# A minibinder against a basic patch on S-adenosylmethionine tRNA ribosyltransferase

This site surrounds a little nonpolar surface and some exposed backbone with long, positively charged side chains. A binder must accommodate those flexible, well-hydrated charges while getting close enough to reach what lies between them.

The target is S-adenosylmethionine tRNA ribosyltransferase from Rhodospirillales: MTSDPAEKAILSQLAAAGAHKSICPTEAARALAGNPPGDKWRASLSPIRLAAQRLAKAGRIEILRKGKPVALEDARGVIRLRLPISE

The starting design is a 63-residue minibinder: PSIEEKADSMENDEVIRFAYDVRNGRVPGYNGTKEAYDILVNYIKKEMEFSDEDIERELKELQ

Predicted structure:
Amino acid sequence: MTSDPAEKAILSQLAAAGAHKSICPTEAARALAGNPPGDKWRASLSPIRLAAQRLAKAGRIEILRKGKPVALEDARGVIRLRLPISE
Amino acid sequence: PSIEEKADSMENDEVIRFAYDVRNGRVPGYNGTKEAYDILVNYIKKEMEFSDEDIERELKELQ
Repeated sequence: MTSDPAEKAILSQLAAAGAHKSICPTEAARALAGNPPGDKWRASLSPIRLAAQRLAKAGRIEILRKGKPVALEDARGVIRLRLPISE
Repeated sequence: PSIEEKADSMENDEVIRFAYDVRNGRVPGYNGTKEAYDILVNYIKKEMEFSDEDIERELKELQ
């Protein structure tokens, strides 16, 4: 069980979206910040991107770029996050 | 580099701000061109899965 608020925010948003659905990291950043008015949620973007990398390394999520899962060294730019798809 | 190539180097929120700045004439080389803005809007819709309404809401937050 993770105690990291940023990891919890990502996993909670993905659970709400459902299997096979992806989310934008900005959704998790807004949630981590407590859905504040204005743009103060942007301060949560760095923690969210770092948490996404940790979760992906642990196999808990996939990081998508242009609709495809990517390795951590390629997880830059515009990304989406998704629960792993079992095959 | 094309406007799509510049967007490819940006993070999710940075692309939204880039589109905002292009629309408002604040990006050298891209100021005031509807074509550049339309390309960025299509990029955001495709890569971030935003609707037109999502984009306008995000842009309003940057005002």

All structures are computed rather than measured, and each effect on binding reflects a prediction model's assessment of the interface.

At the start, binder Asn12 nestles against target Cys24, Pro25 and Val78 and hydrogen-bonds to the Ile79 backbone. The backbones of binder Met10 and Met48 hydrogen-bond to target Val78 and Arg80, respectively, with salt bridges around them. Each variant is built on the running best, initially this design.

## Glu49Met and Glu61Ile

Glu49Met with Glu61Ile is predicted to destabilize the complex. The binder's loop residue Glu49 pairs with target Arg80, and its helix 4 residue Glu61 with Arg30. Nonpolar replacements can make neither salt bridge, which may be why the model cannot place this variant reliably.

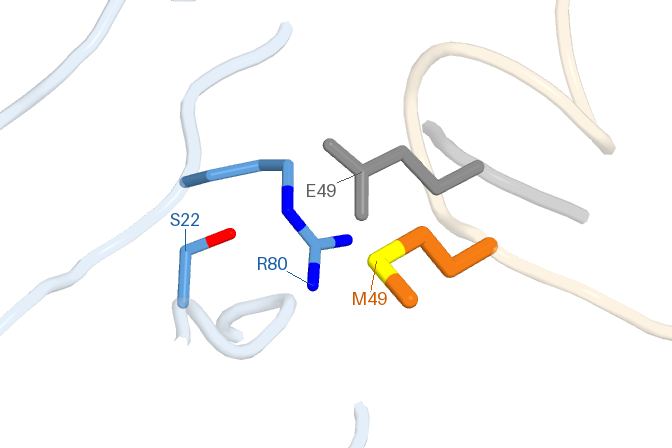
Glu49Met near target Ser22 and Arg80, with the old side chain gray, the new one orange and target residues blue. The close-ups each come from a single predicted structure, whose polar contacts are dashed; a bond that most other predictions lack is treated as absent in the text.

## Asp8Asn and Glu11Gln

Predicted stability is essentially unchanged by Asp8Asn and Glu11Gln. In helix 1, position 8 trades salt bridges with target Arg65 and Lys66 for a hydrogen bond to Lys66. Loop position 11 loses its charge but stays against target Arg49, which gains a hydrogen bond from binder Asn12. The new bonds may compensate, but the starting design stays.

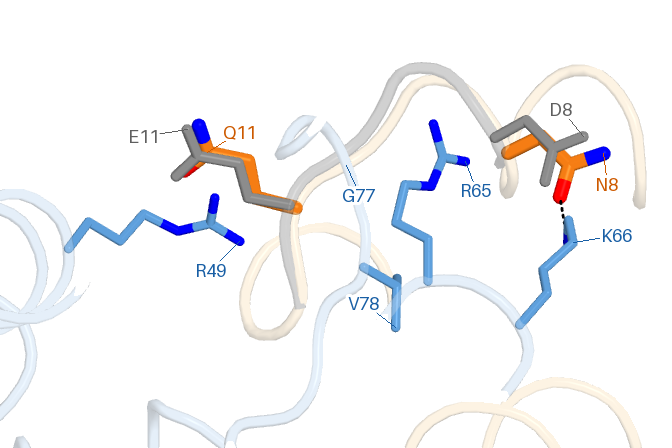
Asp8Asn and Glu11Gln with target Arg49, Arg65 and Lys66.

## Glu11Tyr and Leu62Gln

With Glu11Tyr and Leu62Gln, the design is about as likely to bind, by the model. The tyrosine gives up the salt bridge to lie across target Pro25, Leu45, Arg49 and Ile79, while the helix 4 glutamine hydrogen-bonds to target Arg42, which leucine only grazes. It looks like an even trade, and neither is kept.

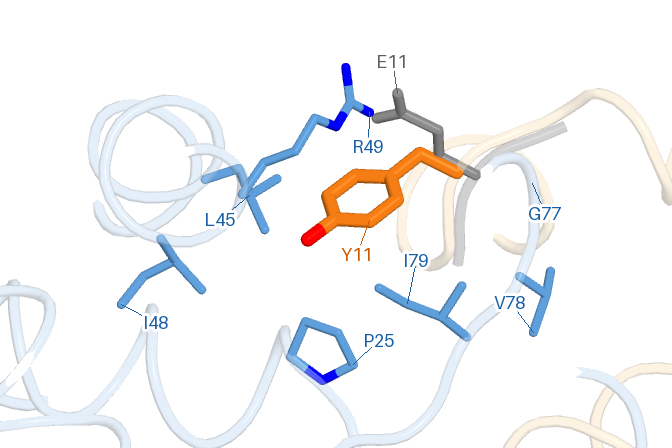
Glu11Tyr among target Pro25, Leu45, Arg49 and Ile79.

## Val15Lys and Met48Phe

Val15Lys and Met48Phe are predicted to destabilize the complex severely, leaving its arrangement uncertain. Binder Val15, in helix 2, sits at the edge of target Val78, and Met48 ends helix 3 by target Arg80. A lysine near basic surface or a rigid ring beside a backbone hydrogen bond could each be responsible.

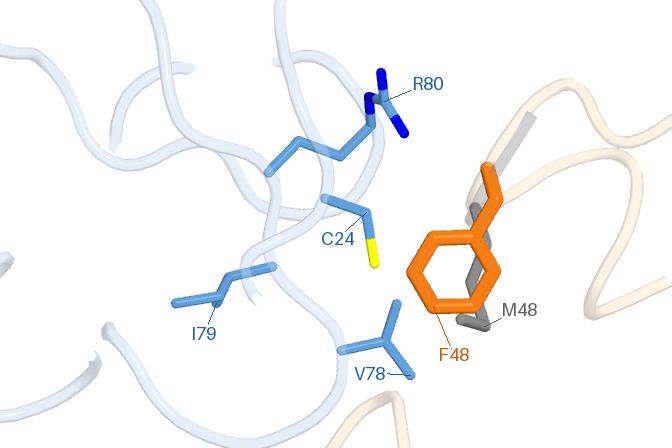
Met48Phe, laid onto the earlier pose, with target Cys24, Val78, Ile79 and Arg80.

## Glu47Lys and Glu49Val

The model finds Glu47Lys with Glu49Val far less likely to bind and settles on no clear docking. Binder Glu47, in helix 3, rests against target Lys66, so a lysine there plausibly brings repulsion, while valine at 49 forfeits the salt bridge to target Arg80.

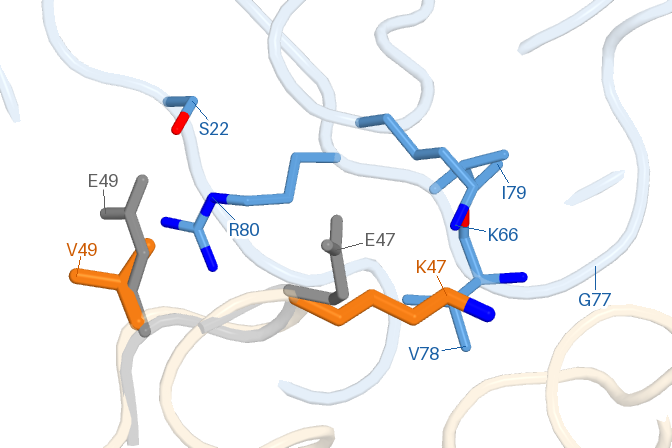
Glu47Lys and Glu49Val, laid onto the earlier pose, near target Lys66 and Arg80.

## Glu11Gly and Glu58Asp

Glu11Gly and Glu58Asp leave predicted stability about level and are not adopted. Glycine abandons target Arg49 and merely skims Gly77 and Val78. In helix 4, the shorter aspartate still pairs with target Arg30, and binder Glu61 gains contact with target Gly38. The Arg49 salt bridge again seems dispensable in this background.

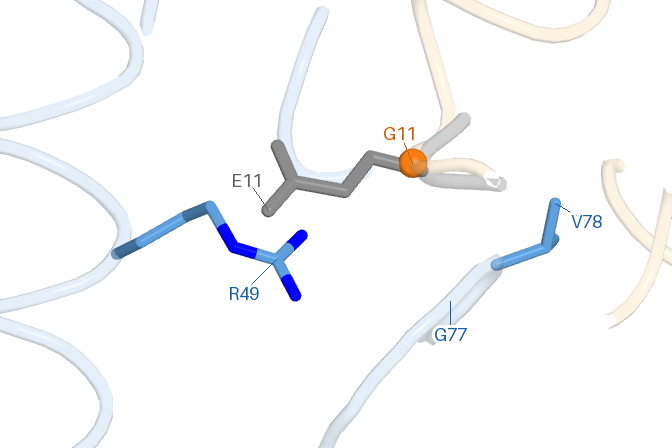
Glu11Gly beside target Arg49, Gly77 and Val78.

## Met48Asn and Phe50Tyr

Binding becomes much less likely, by the model, with Met48Asn and Phe50Tyr. Beforehand, the binder's Met48 backbone holds target Arg80, and its loop residue Phe50 leans on target Cys24. Added polarity may suit this corner poorly, but there is no dependable structure to show which substitution matters.

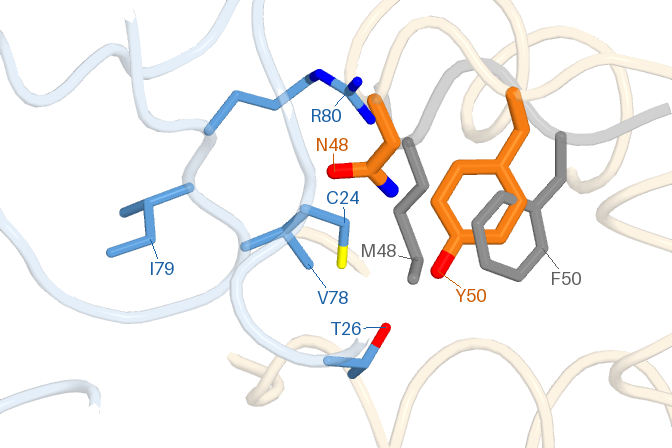
Met48Asn and Phe50Tyr with target Cys24, Thr26 and Arg80.

## Glu49Asp and Glu61Arg

Together, Glu49Asp and Glu61Arg are predicted to destabilize the complex, and the binder's placement becomes doubtful. Aspartate keeps the charge but has less reach toward target Arg80. Arginine replaces a partner of target Arg30 with a like charge, a plausible source of repulsion.

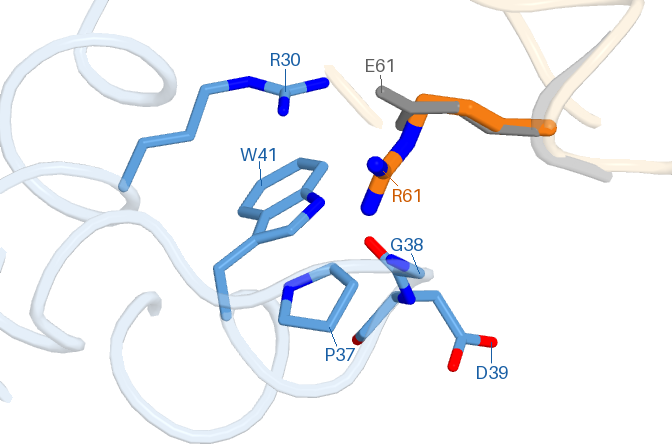
Glu61Arg, laid onto the earlier pose, near target Arg30, Gly38, Asp39 and Trp41.

## Glu11Arg and Glu47Lys

A large destabilization is predicted for Glu11Arg with Glu47Lys, and no trustworthy complex emerges. The original glutamates face target Arg49 and Lys66, so both reversals presumably set positive against positive. Glu47Lys has now appeared in two very poor variants, though never alone.

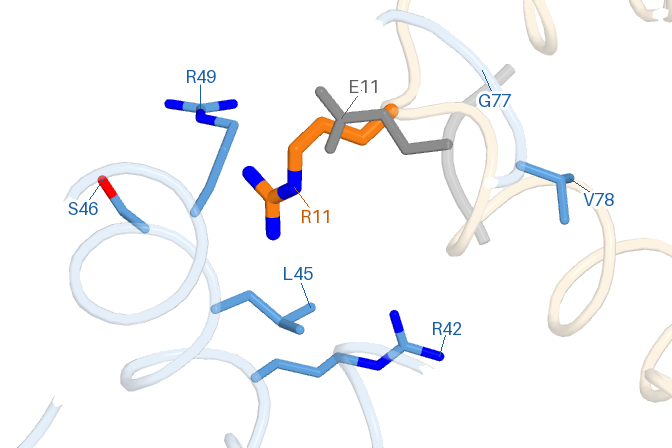
Glu11Arg with target Arg42, Leu45 and Arg49.

## Phe50Tyr and Glu58Asp

Phe50Tyr with Glu58Asp is predicted to stabilize the complex and becomes the running best. Position 50 exchanges contact with target Cys24 for a hydrogen bond to Thr26, and the aspartate keeps the bridge to Arg30. Binder Arg57 and Glu61 also settle against target Arg30 and Gly38, respectively.

The hydroxyl may anchor the loop while the shorter acid draws helix 4 inward, though neither substitution is tested alone. Since tyrosine is accommodated here, suspicion for the earlier loss shifts toward Met48Asn.

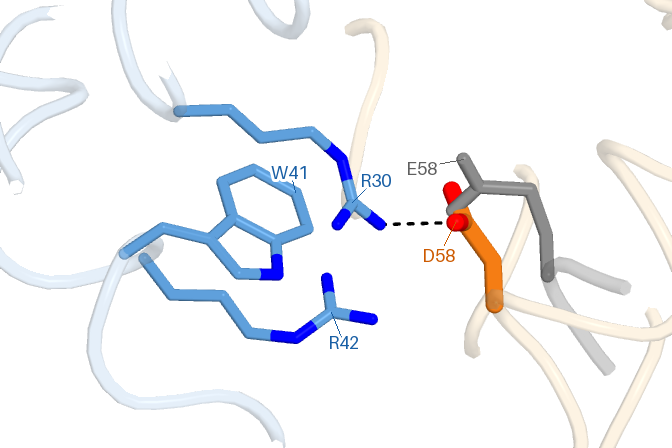
Glu58Asp with target Arg30, Trp41 and Arg42.

## Glu14Gln and Arg57Met

Glu14Gln and Arg57Met make the new running best less likely to bind, by the model. Position 14, in helix 2, has no persistent target contact either way. Binder Arg57 lies along target Arg30 despite their like charges, and methionine loses that contact, so the packing may be worth more than the repulsion costs.

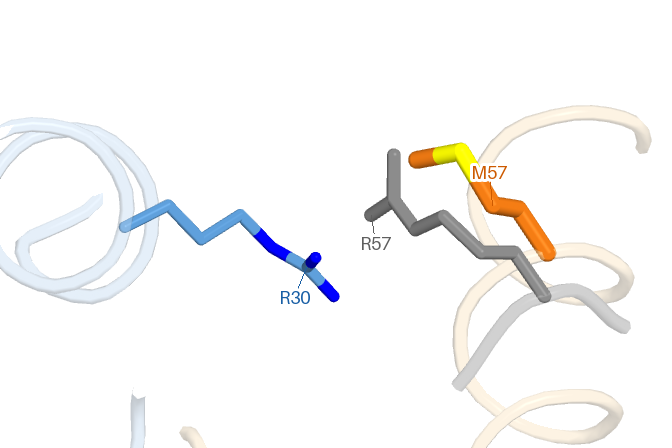
Arg57Met with target Arg30.

## Tyr43Phe and Glu49Thr

The complex is predicted to lose stability with Tyr43Phe and Glu49Thr. The helix 3 phenylalanine meets target Val78 more fully, but threonine offers target Arg80 a hydrogen bond in place of a salt bridge. Binder Glu47 also loses the bridge it makes to target Lys66 in the running best. Poorer charge pairing is a reasonable explanation.

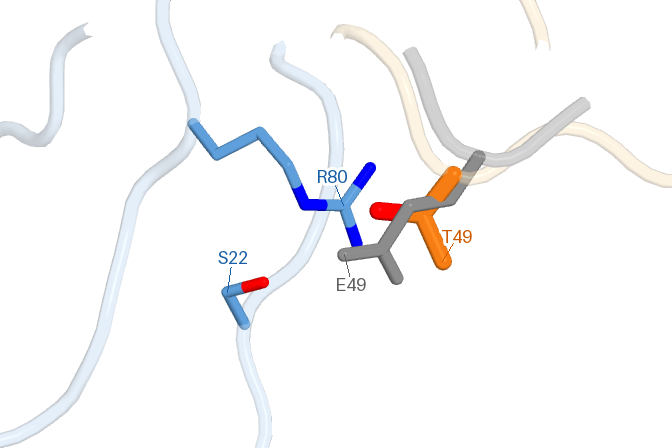
Glu49Thr near target Ser22 and Arg80.

## Asn12Arg and Glu61Leu

Asn12Arg with Glu61Leu is far less likely to bind, according to the model, which cannot orient it convincingly. Arginine is probably too large for the niche by target Pro25 and Ile79 that holds Asn12 of helix 2. Leucine at 61 can neither pair with target Arg30 nor keep the glutamate's hydrogen bond to Trp41.

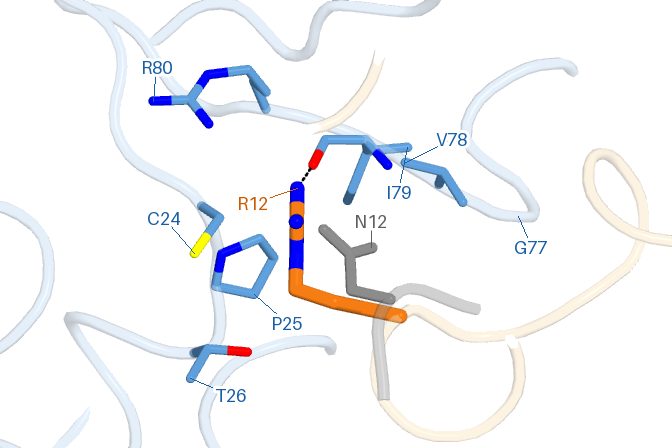
Asn12Arg among target Cys24, Pro25, Val78 and Ile79.

## Met10Gln and Asp13Gly

Met10Gln and Asp13Gly are predicted to stabilize the complex greatly, and both join the running best. Loop position 10 keeps its backbone hydrogen bond to target Val78. In helix 2, position 13 gives up contact with target Leu45, and its backbone now hydrogen-bonds to Arg42.

Binder Val15 and Leu62 close onto target Val78 and Arg42, respectively, although binder Glu47 loses its bridge to Lys66. Removing a side chain may let helix 2 seat more closely, but the glutamine's share cannot be separated.

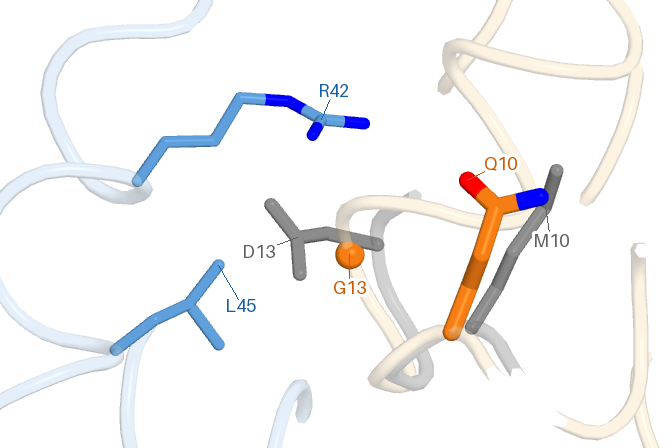
Asp13Gly and Met10Gln with target Arg42 and Leu45.

## Ser9Glu and Glu11Ile

Ser9Glu with Glu11Ile sharply lowers the modelled likelihood of binding. Position 9, ending helix 1, loses a faint contact with target Gly77, while isoleucine stays against target Arg49 and adds Leu45. These contacts do not explain so large a loss.

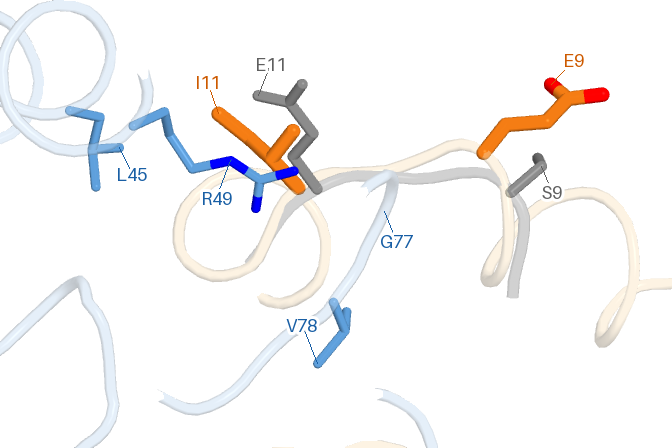
Glu11Ile and Ser9Glu near target Leu45, Arg49 and Gly77.

## Glu11Thr and Val15Ala

The prediction for Glu11Thr and Val15Ala is a less stable complex. Threonine still meets target Arg49, but alanine falls short of Val78, and binder Asn12 loses the hydrogen bond it now makes to Arg49. These losses apparently outweigh a new contact between binder Glu47 and target Val78.

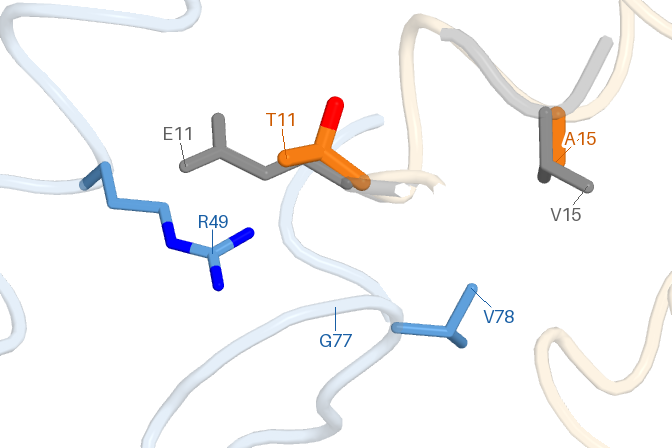
Glu11Thr and Val15Ala with target Arg49, Gly77 and Val78.

## Gln10Ile and Glu11Ala

Gln10Ile and Glu11Ala are predicted to destabilize the complex strongly. The backbone bond to target Val78 survives and binder Glu47 gains contact there, but alanine scarcely reaches target Arg49. Because glycine at 11 is tolerated earlier, either that position matters more in this background or the branched isoleucine strains the loop.

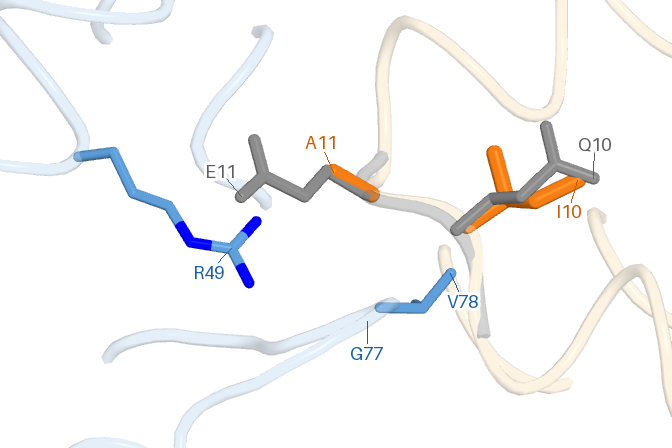
Glu11Ala and Gln10Ile beside target Arg49, Gly77 and Val78.

## Gly13Pro and Met48Leu

By the model, Gly13Pro with Met48Leu is much less likely to bind, and its docking is unresolved. Proline may distort or crowd the backbone that engages target Arg42. Leucine may fit poorly where the flexible methionine now touches target Cys24.

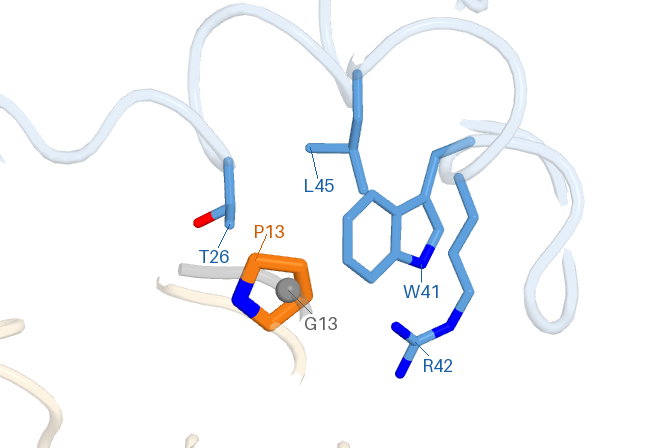
Gly13Pro with target Thr26, Trp41, Arg42 and Leu45.

## Tyr50Glu and Glu61Ala

Tyr50Glu and Glu61Ala bring a large predicted destabilization. Position 50 loses its hydrogen bond to target Thr26. Alanine keeps contact with target Gly38 but releases Arg30, Asp39 and Trp41, and binder Leu62 comes away from target Arg42. An acid added elsewhere apparently cannot replace these specific pairings.

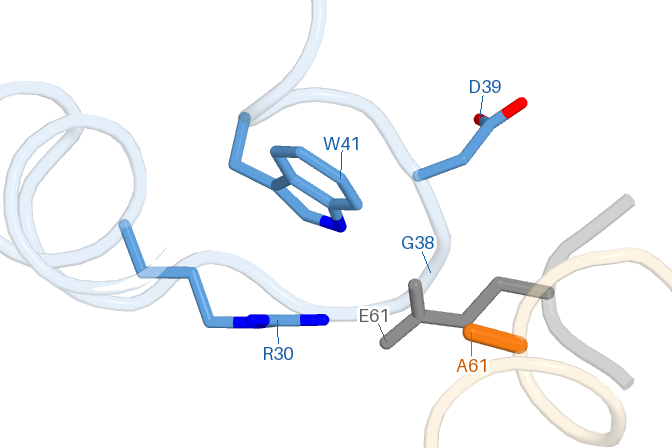
Glu61Ala near target Arg30, Gly38, Asp39 and Trp41.

## What this target wants

The overall best carries Met10Gln, Asp13Gly, Phe50Tyr and Glu58Asp. It has a confidently modelled interface and is predicted to be far more likely to bind than the starting design.

Its sequence is: PSIEEKADSQENGEVIRFAYDVRNGRVPGYNGTKEAYDILVNYIKKEMEYSDEDIERDLKELQ

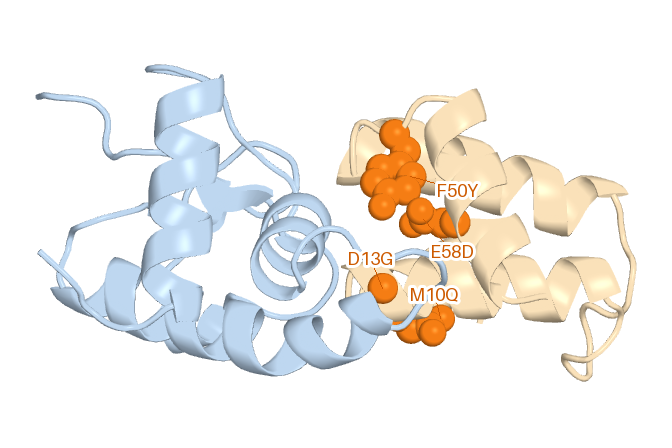
The whole final complex, with the target pale blue, the binder pale orange and side chains that differ from the start as orange spheres.

The predictions favor a close central fit, although paired substitutions make each position's role an inference. Binder Asn12 supplies a compact amide at the target's Ile79 backbone, Val15 and Tyr43 cover target Val78, and a flexible Met48 meets target Cys24. The binder backbone at Gln10, Gly13 and Met48 hydrogen-bonds to target Val78, Arg42 and Arg80, respectively, and Tyr50 offers a hydrogen-bonding aromatic to target Thr26.

Around that center, they favor well-placed binder acids: Glu49 for target Arg80, and Asp58 and Glu61 for Arg30. The charges at binder 8 and 11 seem negotiable in the starting design, but every variant replacing Glu11 in the final one fares worse. The predictions argue against positive charges at 47 or 61, removing the acids at 49 or 61, bulk at 12, proline at 13, and replacing Val15 or Met48.